Client: The target is the ribonuclease P protein component from Thioalkalivibrio sulfidiphilus.

Target sequence: MAVDQGFPRSVRLTRPEQYKQVFGDARKLSDAGFTLLVRDNDGDSARLGLAISKKCARRAVDRQRIKRLVRETFRQHRQHLAPVDVVVMCRPAVTGWDNARIRASLERFWARLSTPCANP

Starting minibinder: PPPSEYEKRELVAILKRALRRMRRRGASPFAQLRFVRRFAEAYGLSPFDLFVDEDGDLDLFDFDTDEYIDFFAQQQ

The two are predicted to dock like this:
């Protein structure tokens, strides 16, 4: 499987200060499998952080599958997203979902976070 | 002066051991997270300095998603 090379550091949350800001001042979006914390940022692009805990997905293969699907769907929608910082967290039920259900859930979140192109 | 990356790794190891002891004694998740905050503050750090791993992902240790969100949504 090829590595996702379309996920550069510029669209990732990697620093403690970035995570602190999101957790301190975010709106929450949820479904049965995921919770997303979302905070408007001052930049020009969306940024993604991951918090897929062992308590949510005990097996490493499950955590890697979930992380891959989150990154892949984010990359595919990134150019349409509002400039938000998003931390994706999961709920234990998600490990029982197949890839198609996980993708559908994530794509609905990304659609909710997209900016309509009103005047290109 | 702020601790080095090596010192942070040592602090995380100590913290995880202390949290395991607290859980064995029945400490609530909020009591554990308050301890994390006090522990980090003793070194001039925020809890997030200890939670973010070397890959830039957030390591929740053994805390549940809702426990984490509920605790850190409160700034006061």
């Amino acid at each position: 499987m090829a590595v996702d090379q379309g996920f550069p550091r510029s669209v990732r949350l990697t620093r403690p200060e970035q995570y602190k800001q999101v957790f301190g001042d975010a709106r929450k979006l949820s479904d049965a499998g995921f919770t997303l914390l979302v905070r408007d940022n001052d930049g020009d692009s969306a940024r993604l952080g991951l918090a897929i805990s062992k308590k949510c997905a005990r097996r490493a293969v499950d955590r890697q599958r979930i992380k891959r699907l989150v990154r892949e769907t984010f990359r595919q929608h990134r150019q349409h997203l509002a400039p938000v910082d998003v931390v994706v967290m999961c709920r234990p039920a998600v490990t029982g979902w197949d890839n198609a259900r996980i993708r559908a859930s994530l794509e609905r979140f990304w659609a909710r976070l997209s900016t309509p192109c009103a005047n290109p | 002066p702020p601790p080095s990356e090596y010192e942070k790794r040592e602090l995380v190891a100590i913290l995880k051991r202390a949290l395991r002891r607290m859980r064995r004694r029945g400490a609530s998740p909020f009591a554990q997270l308050r301890f994390v905050r006090r522990f980090a503050e003793a070194y001039g750090l925020s809890p997030f300095d200890l939670f973010v791993d070397e890959d830039g992902d957030l390591d929740l240790f053994d805390f549940d998603t809702d426990e984490y969100i509920d605790f850190f949504a409160q700034q006061q």

Consultant: All structures and binding changes here are computed predictions, unconfirmed by measurement.

Client: The first binder mutant is T65N+A73K. Thr65 touches target Met89 and hydrogen-bonds to Cys90's backbone; Ala73 grazes target Phe23. How well does it bind?

Consultant: Probably better, making it the running best. Asn65 keeps threonine's contacts, Lys73 only brushes the target, and target Phe23 trades binder Phe72 for Ile69. No clear cause emerges.

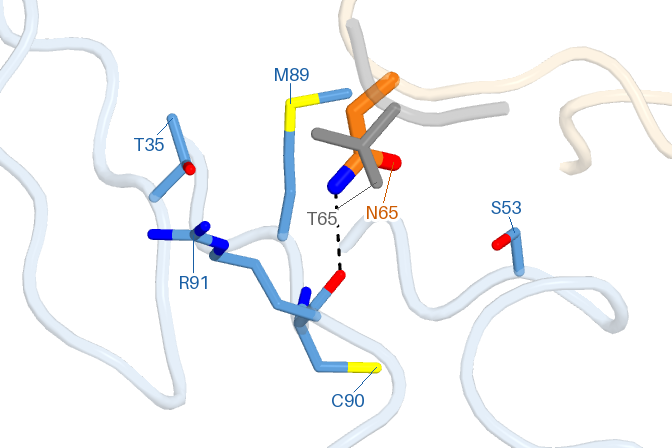
T65N (old side chain gray, new orange) near target Met89 and Cys90 (blue). The close-ups each come from a single predicted structure, whose polar contacts are dashed; a bond that most other predictions lack is treated as absent in the text.

Client: Phe48 covers target Pro16, Tyr19, Lys20 and Phe23; Asp57 forms salt bridges with target Lys67 and Arg71. Would F48V+D57E lose grip?

Consultant: Yes, its predicted grip loosens. Glu57 keeps the bridges, but Val48 reaches only Pro16, so lost aromatic coverage may contribute.

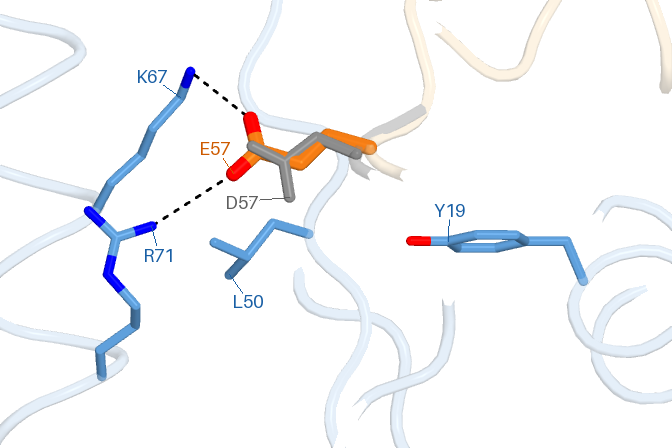
D57E beside target Lys67 and Arg71.

Client: Val52 rests against target Pro16 and Tyr19; Gln74 shares a backbone hydrogen bond with target Gly24. What is your estimate for V52Y+Q74L?

Consultant: It likely impairs binding severely. No reliable bound arrangement emerges; tyrosine may be too bulky for valine's spot.

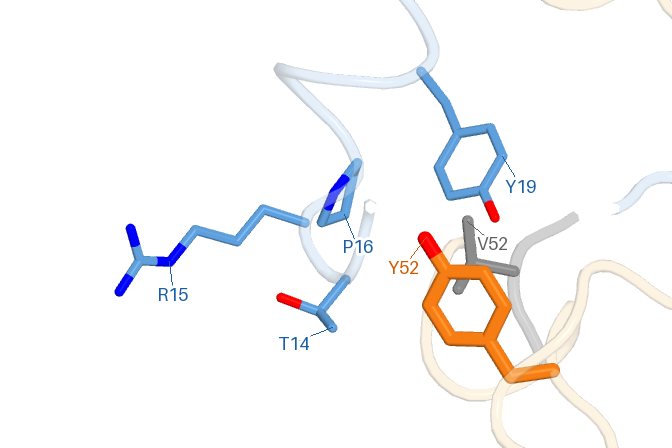
V52Y beside target Pro16 and Tyr19.

Client: Asp62 makes a backbone hydrogen bond with target Lys55, and Tyr68 leans on target Phe23. How is binding after D62N+Y68A?

Consultant: Probably far better, and this becomes the running best. Asn62 touches target Lys54, while Ala68 makes no lasting contact. Binder Phe63 gains a backbone hydrogen bond to target Ser53, and binder Phe72 and Gln76 meet target Phe23 and Lys20, respectively. Removing the bulky tyrosine may let its neighbors settle closer.

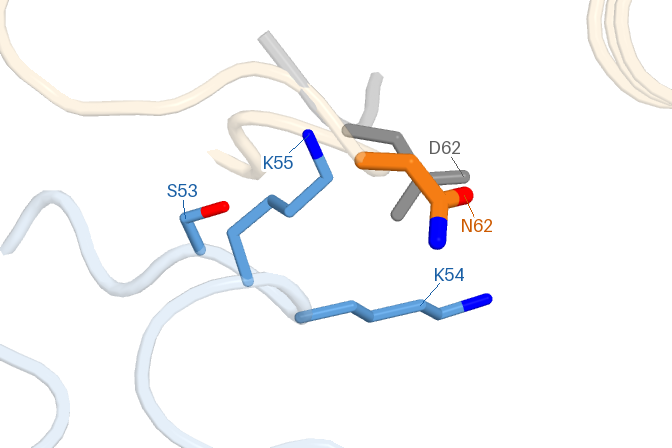
D62N beside target Ser53, Lys54 and Lys55.

Client: Would D57Q+N65E lose grip? Asp57 pairs with target Lys67 and Arg71, and Asn65 contacts target Met89 and Cys90.

Consultant: Yes, it is expected to. Gln57 hydrogen-bonds to Lys67 without salt bridges; Glu65 exchanges the Cys90 bond for target Thr35 and Arg91. Those gains may not repay neutralizing position 57.

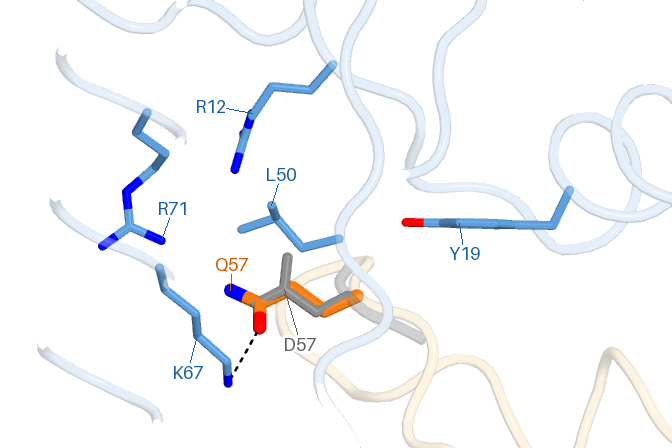
D57Q near target Lys67 and Arg71.

Client: Leu58 nestles against target Tyr19, Phe23 and Ala51; Phe63's backbone bonds to target Ser53. Does L58A+F63Y improve, impair or maintain binding?

Consultant: It likely impairs it greatly. Their backbone bonds survive, but Ala58 falls short of Phe23, plausibly leaving a hydrophobic gap.

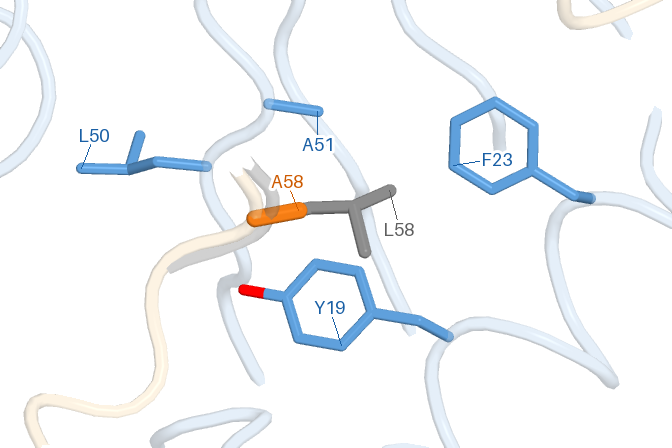
L58A near target Tyr19, Phe23 and Ala51.

Client: How well does D57E+F61P bind? Asp57 holds its salt bridges, and Phe61 bonds backbone to backbone with target Lys54.

Consultant: Probably far less well. Glu57 retains the bridges, but proline, lacking an amide hydrogen, loses the Lys54 bond. Binder residues 62 to 64 also lose contacts, suggesting a distorted loop.

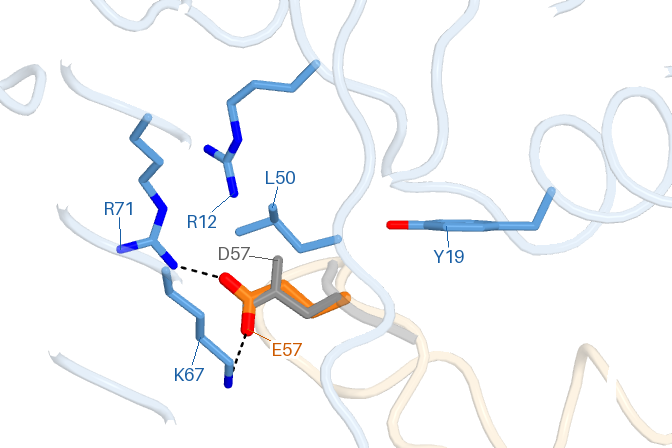
D57E with target Leu50, Lys67 and Arg71.

Client: Gly56's backbone bonds to target Tyr19; Gln76 touches target Lys20 and Gly24. Would G56T+Q76Y loosen the grip?

Consultant: Yes, greatly, by prediction. Thr56 keeps its bond and touches target Thr14, but Tyr76 disengages and binder Asp55 loses its backbone bond to target Arg12. The loop may need glycine's flexibility.

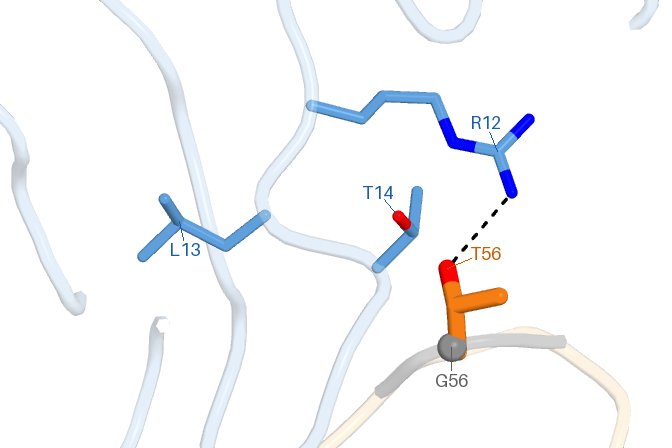
G56T beside target Arg12, Leu13 and Thr14.

Client: Asn65 bonds to target Cys90; Ile69 lies against target Phe23, Leu37 and Met89. Your estimate for N65W+I69L?

Consultant: It likely impairs binding. Trp65 touches target Lys28, Thr35 and Met89 without the Cys90 bond, and Leu69 swaps Met89 for Lys28. Extra bulk apparently cannot replace the earlier fit.

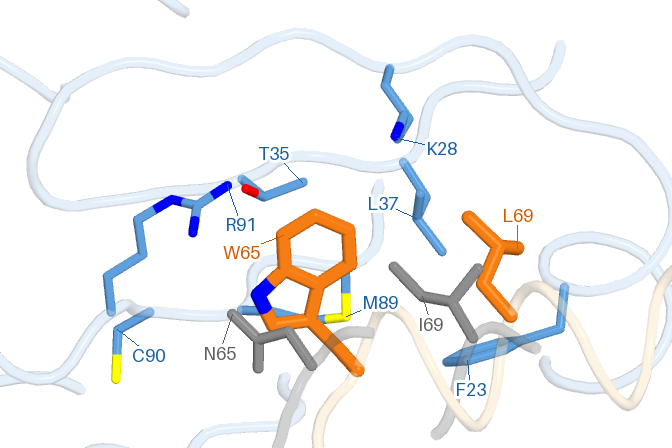
N65W+I69L near target Lys28, Leu37, Met89 and Cys90.

Client: Leu58 and Ile69 share target Phe23 among their hydrophobic contacts. How is binding after L58E+I69A?

Consultant: Probably far weaker, with no dependable placement on the target. Burying a charge while trimming a hydrophobic side chain would plausibly be costly.

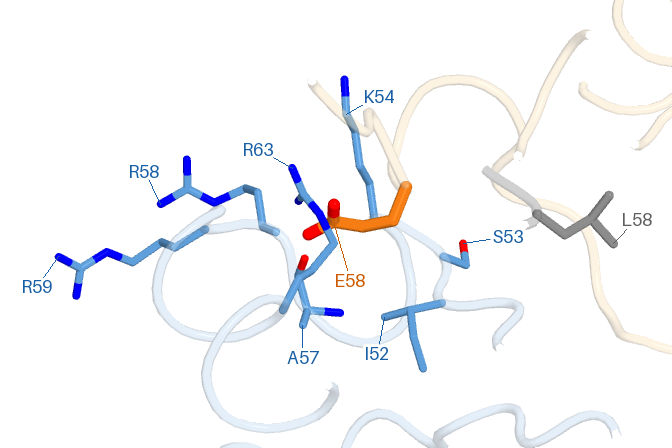
L58E overlaid on the earlier design's pose, with target Ile52, Ser53 and Lys54.

Client: Val52 contacts target Pro16 and Tyr19, and Asn62 target Lys54. Would V52I+N62D lose grip?

Consultant: No, its predicted grip stays about the same, so the running best stands. Ile52 adds target Arg15, and Asp62 keeps Lys54. Tolerating aspartate again hints that Y68A drove the earlier gain, although V52I could mask a cost.

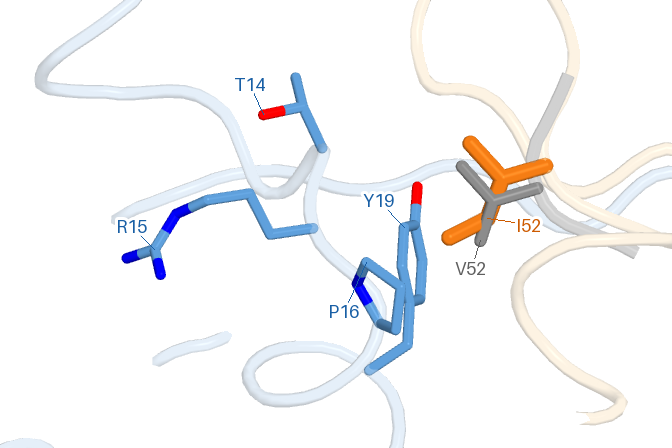
V52I near target Arg15, Pro16 and Tyr19.

Client: Estimate the effect of D57N+K73L. Asp57 pairs with target Lys67 and Arg71; Lys73 skims target Phe23.

Consultant: It likely impairs binding severely, leaving the pose uncertain. Asparagine has aspartate's shape without its charge, which points toward lost salt bridges, though K73L may contribute.

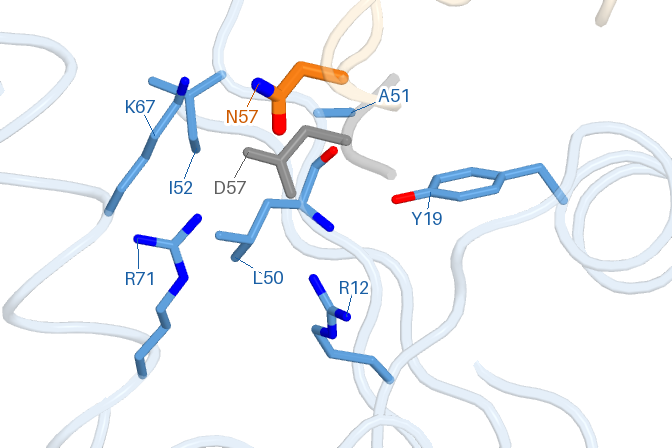
D57N beside target Lys67 and Arg71.

Client: Leu60 sits on target Ala51 and Ser53; Phe61's backbone bonds to target Lys54. How well does L60V+F61I bind?

Consultant: Probably much less well. Ile61 keeps the bond, but Val60 hardly reaches the surface, and binder Asp64 leaves target Lys55. Adjacent beta-branched residues may strain this loop.

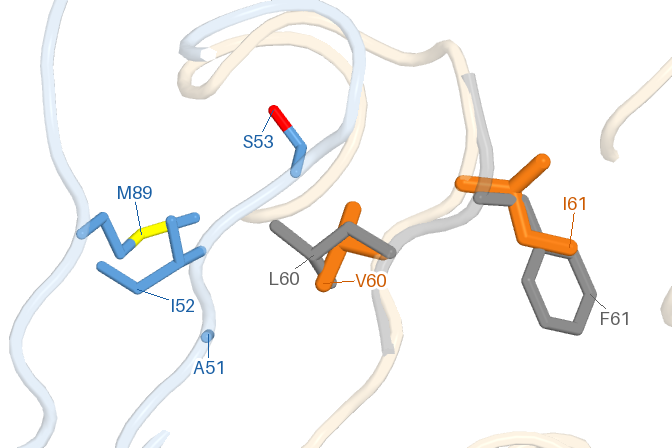
L60V+F61I near target Ala51, Ile52 and Ser53.

Client: Phe48 spans the target helix from Pro16 to Phe23, and Asp57 bridges to target Lys67 and Arg71. Would F48Q+D57H lose grip?

Consultant: Yes, a large loss is predicted, with no trustworthy pose. Removing both phenylalanine's packing and aspartate's charge may leave too little anchorage.

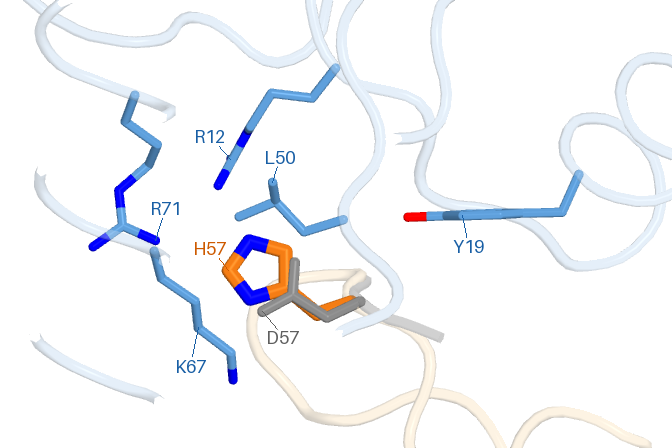
D57H near target Tyr19, Lys67 and Arg71.

Client: Leu60 touches target Ala51 and Ser53, and Phe72 target Phe23. Does L60I+F72W improve, impair or maintain binding?

Consultant: It likely impairs it. Trp72 keeps Phe23, but Ile60 loses Ala51, and binder Phe61 and Phe63 lose their backbone bonds, perhaps because the loop shifts.

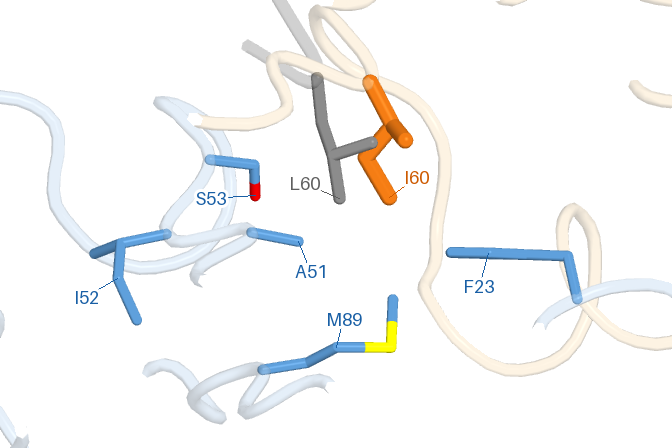
L60I beside target Ala51 and Ser53.

Client: How is binding after I69V+F72Y? Ile69 meets target Phe23, Leu37 and Met89; Phe72 also presses on Phe23.

Consultant: Probably far weaker. Val69 keeps its partners, but Tyr72 only grazes Phe23, and binder Gln76 leaves target Lys20. A smaller side chain and an added hydroxyl may loosen this hydrophobic cluster.

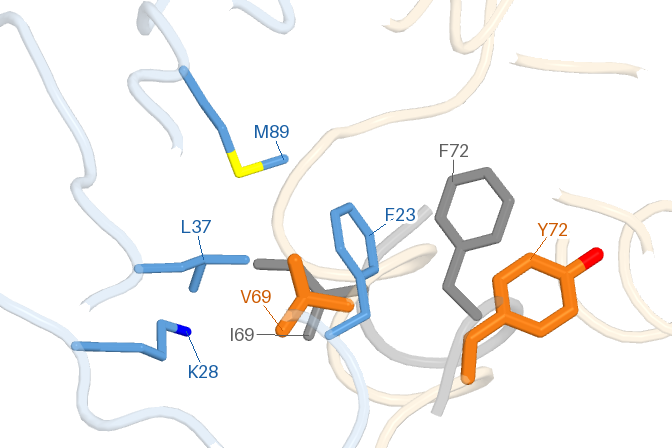
I69V+F72Y near target Phe23, Leu37 and Met89.

Client: Asp49 brushes target Pro16, and Phe72 rests on target Phe23. Would D49E+F72T lose grip?

Consultant: Yes, the modelled grip loosens sharply. Glu49 and Thr72 contact those same partners, but binder Leu60 and Asn62 lose their packing. Threonine may be a poor substitute for an aromatic ring.

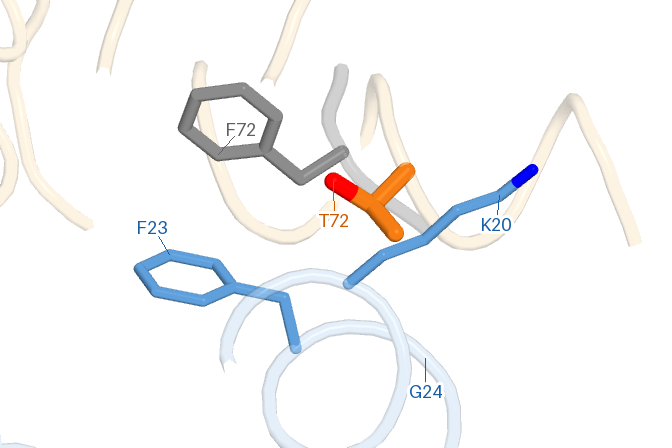
F72T beside target Lys20, Phe23 and Gly24.

Client: Leu60 lies on target Ala51 and Ser53; Ala68 has no persistent contact. Your estimate for L60T+A68V?

Consultant: It likely maintains binding, leaving the running best unchanged. Thr60 just skims Ser53, while Val68 replaces binder Phe72 against target Phe23. Gains and losses may cancel.

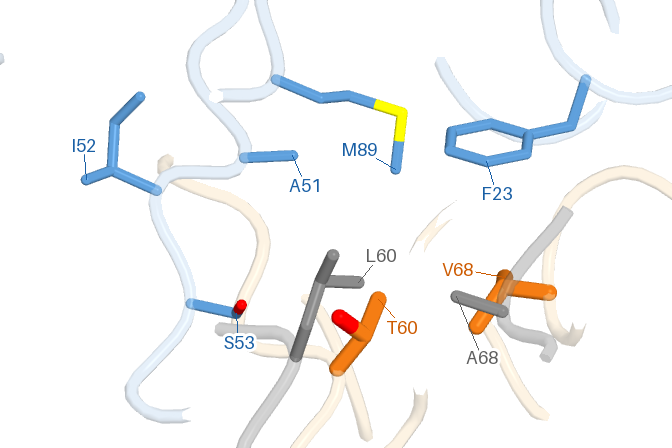
L60T+A68V near target Phe23, Ala51 and Ser53.

Client: Which design is best overall?

Consultant: T65N+A73K+D62N+Y68A, predicted to bind far better than the start, with a confidently modelled interface: PPPSEYEKRELVAILKRALRRMRRRGASPFAQLRFVRRFAEAYGLSPFDLFVDEDGDLDLFNFDNDEAIDFFKQQQ

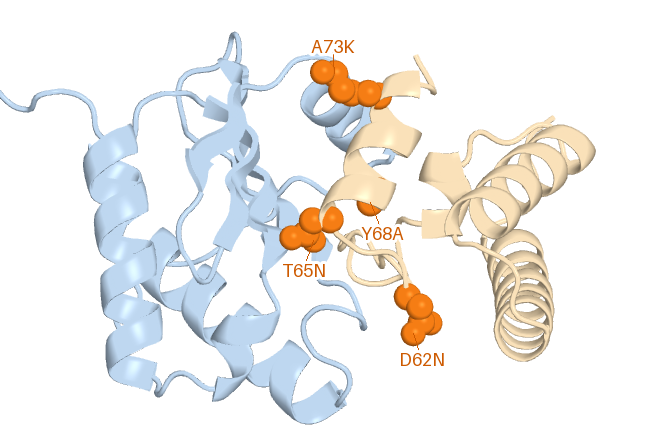
The final complex, with the target pale blue, the binder pale orange and mutated side chains as orange spheres.

Client: What does this target want from a binder?

Consultant: The predictions favor hydrophobic cover around target Pro16, Tyr19 and Phe23: on the binder, Phe48, valine or isoleucine at 52, Leu58, Ile69 and Phe72, with a small residue at 68. They favor binder Asp57 opposite target Lys67 and Arg71, Asn65 bonding to target Cys90, and a loop whose backbone bonds to target Arg12, Tyr19, Leu50, Ser53 and Lys54.

Because the mutations come in pairs, individual blame is tentative. Still, the predictions argue against replacing binder Asp57, shrinking Phe48 or Leu58, putting an aromatic ring at 52 or a polar group at 72, and constraining the loop at Gly56 or Phe61.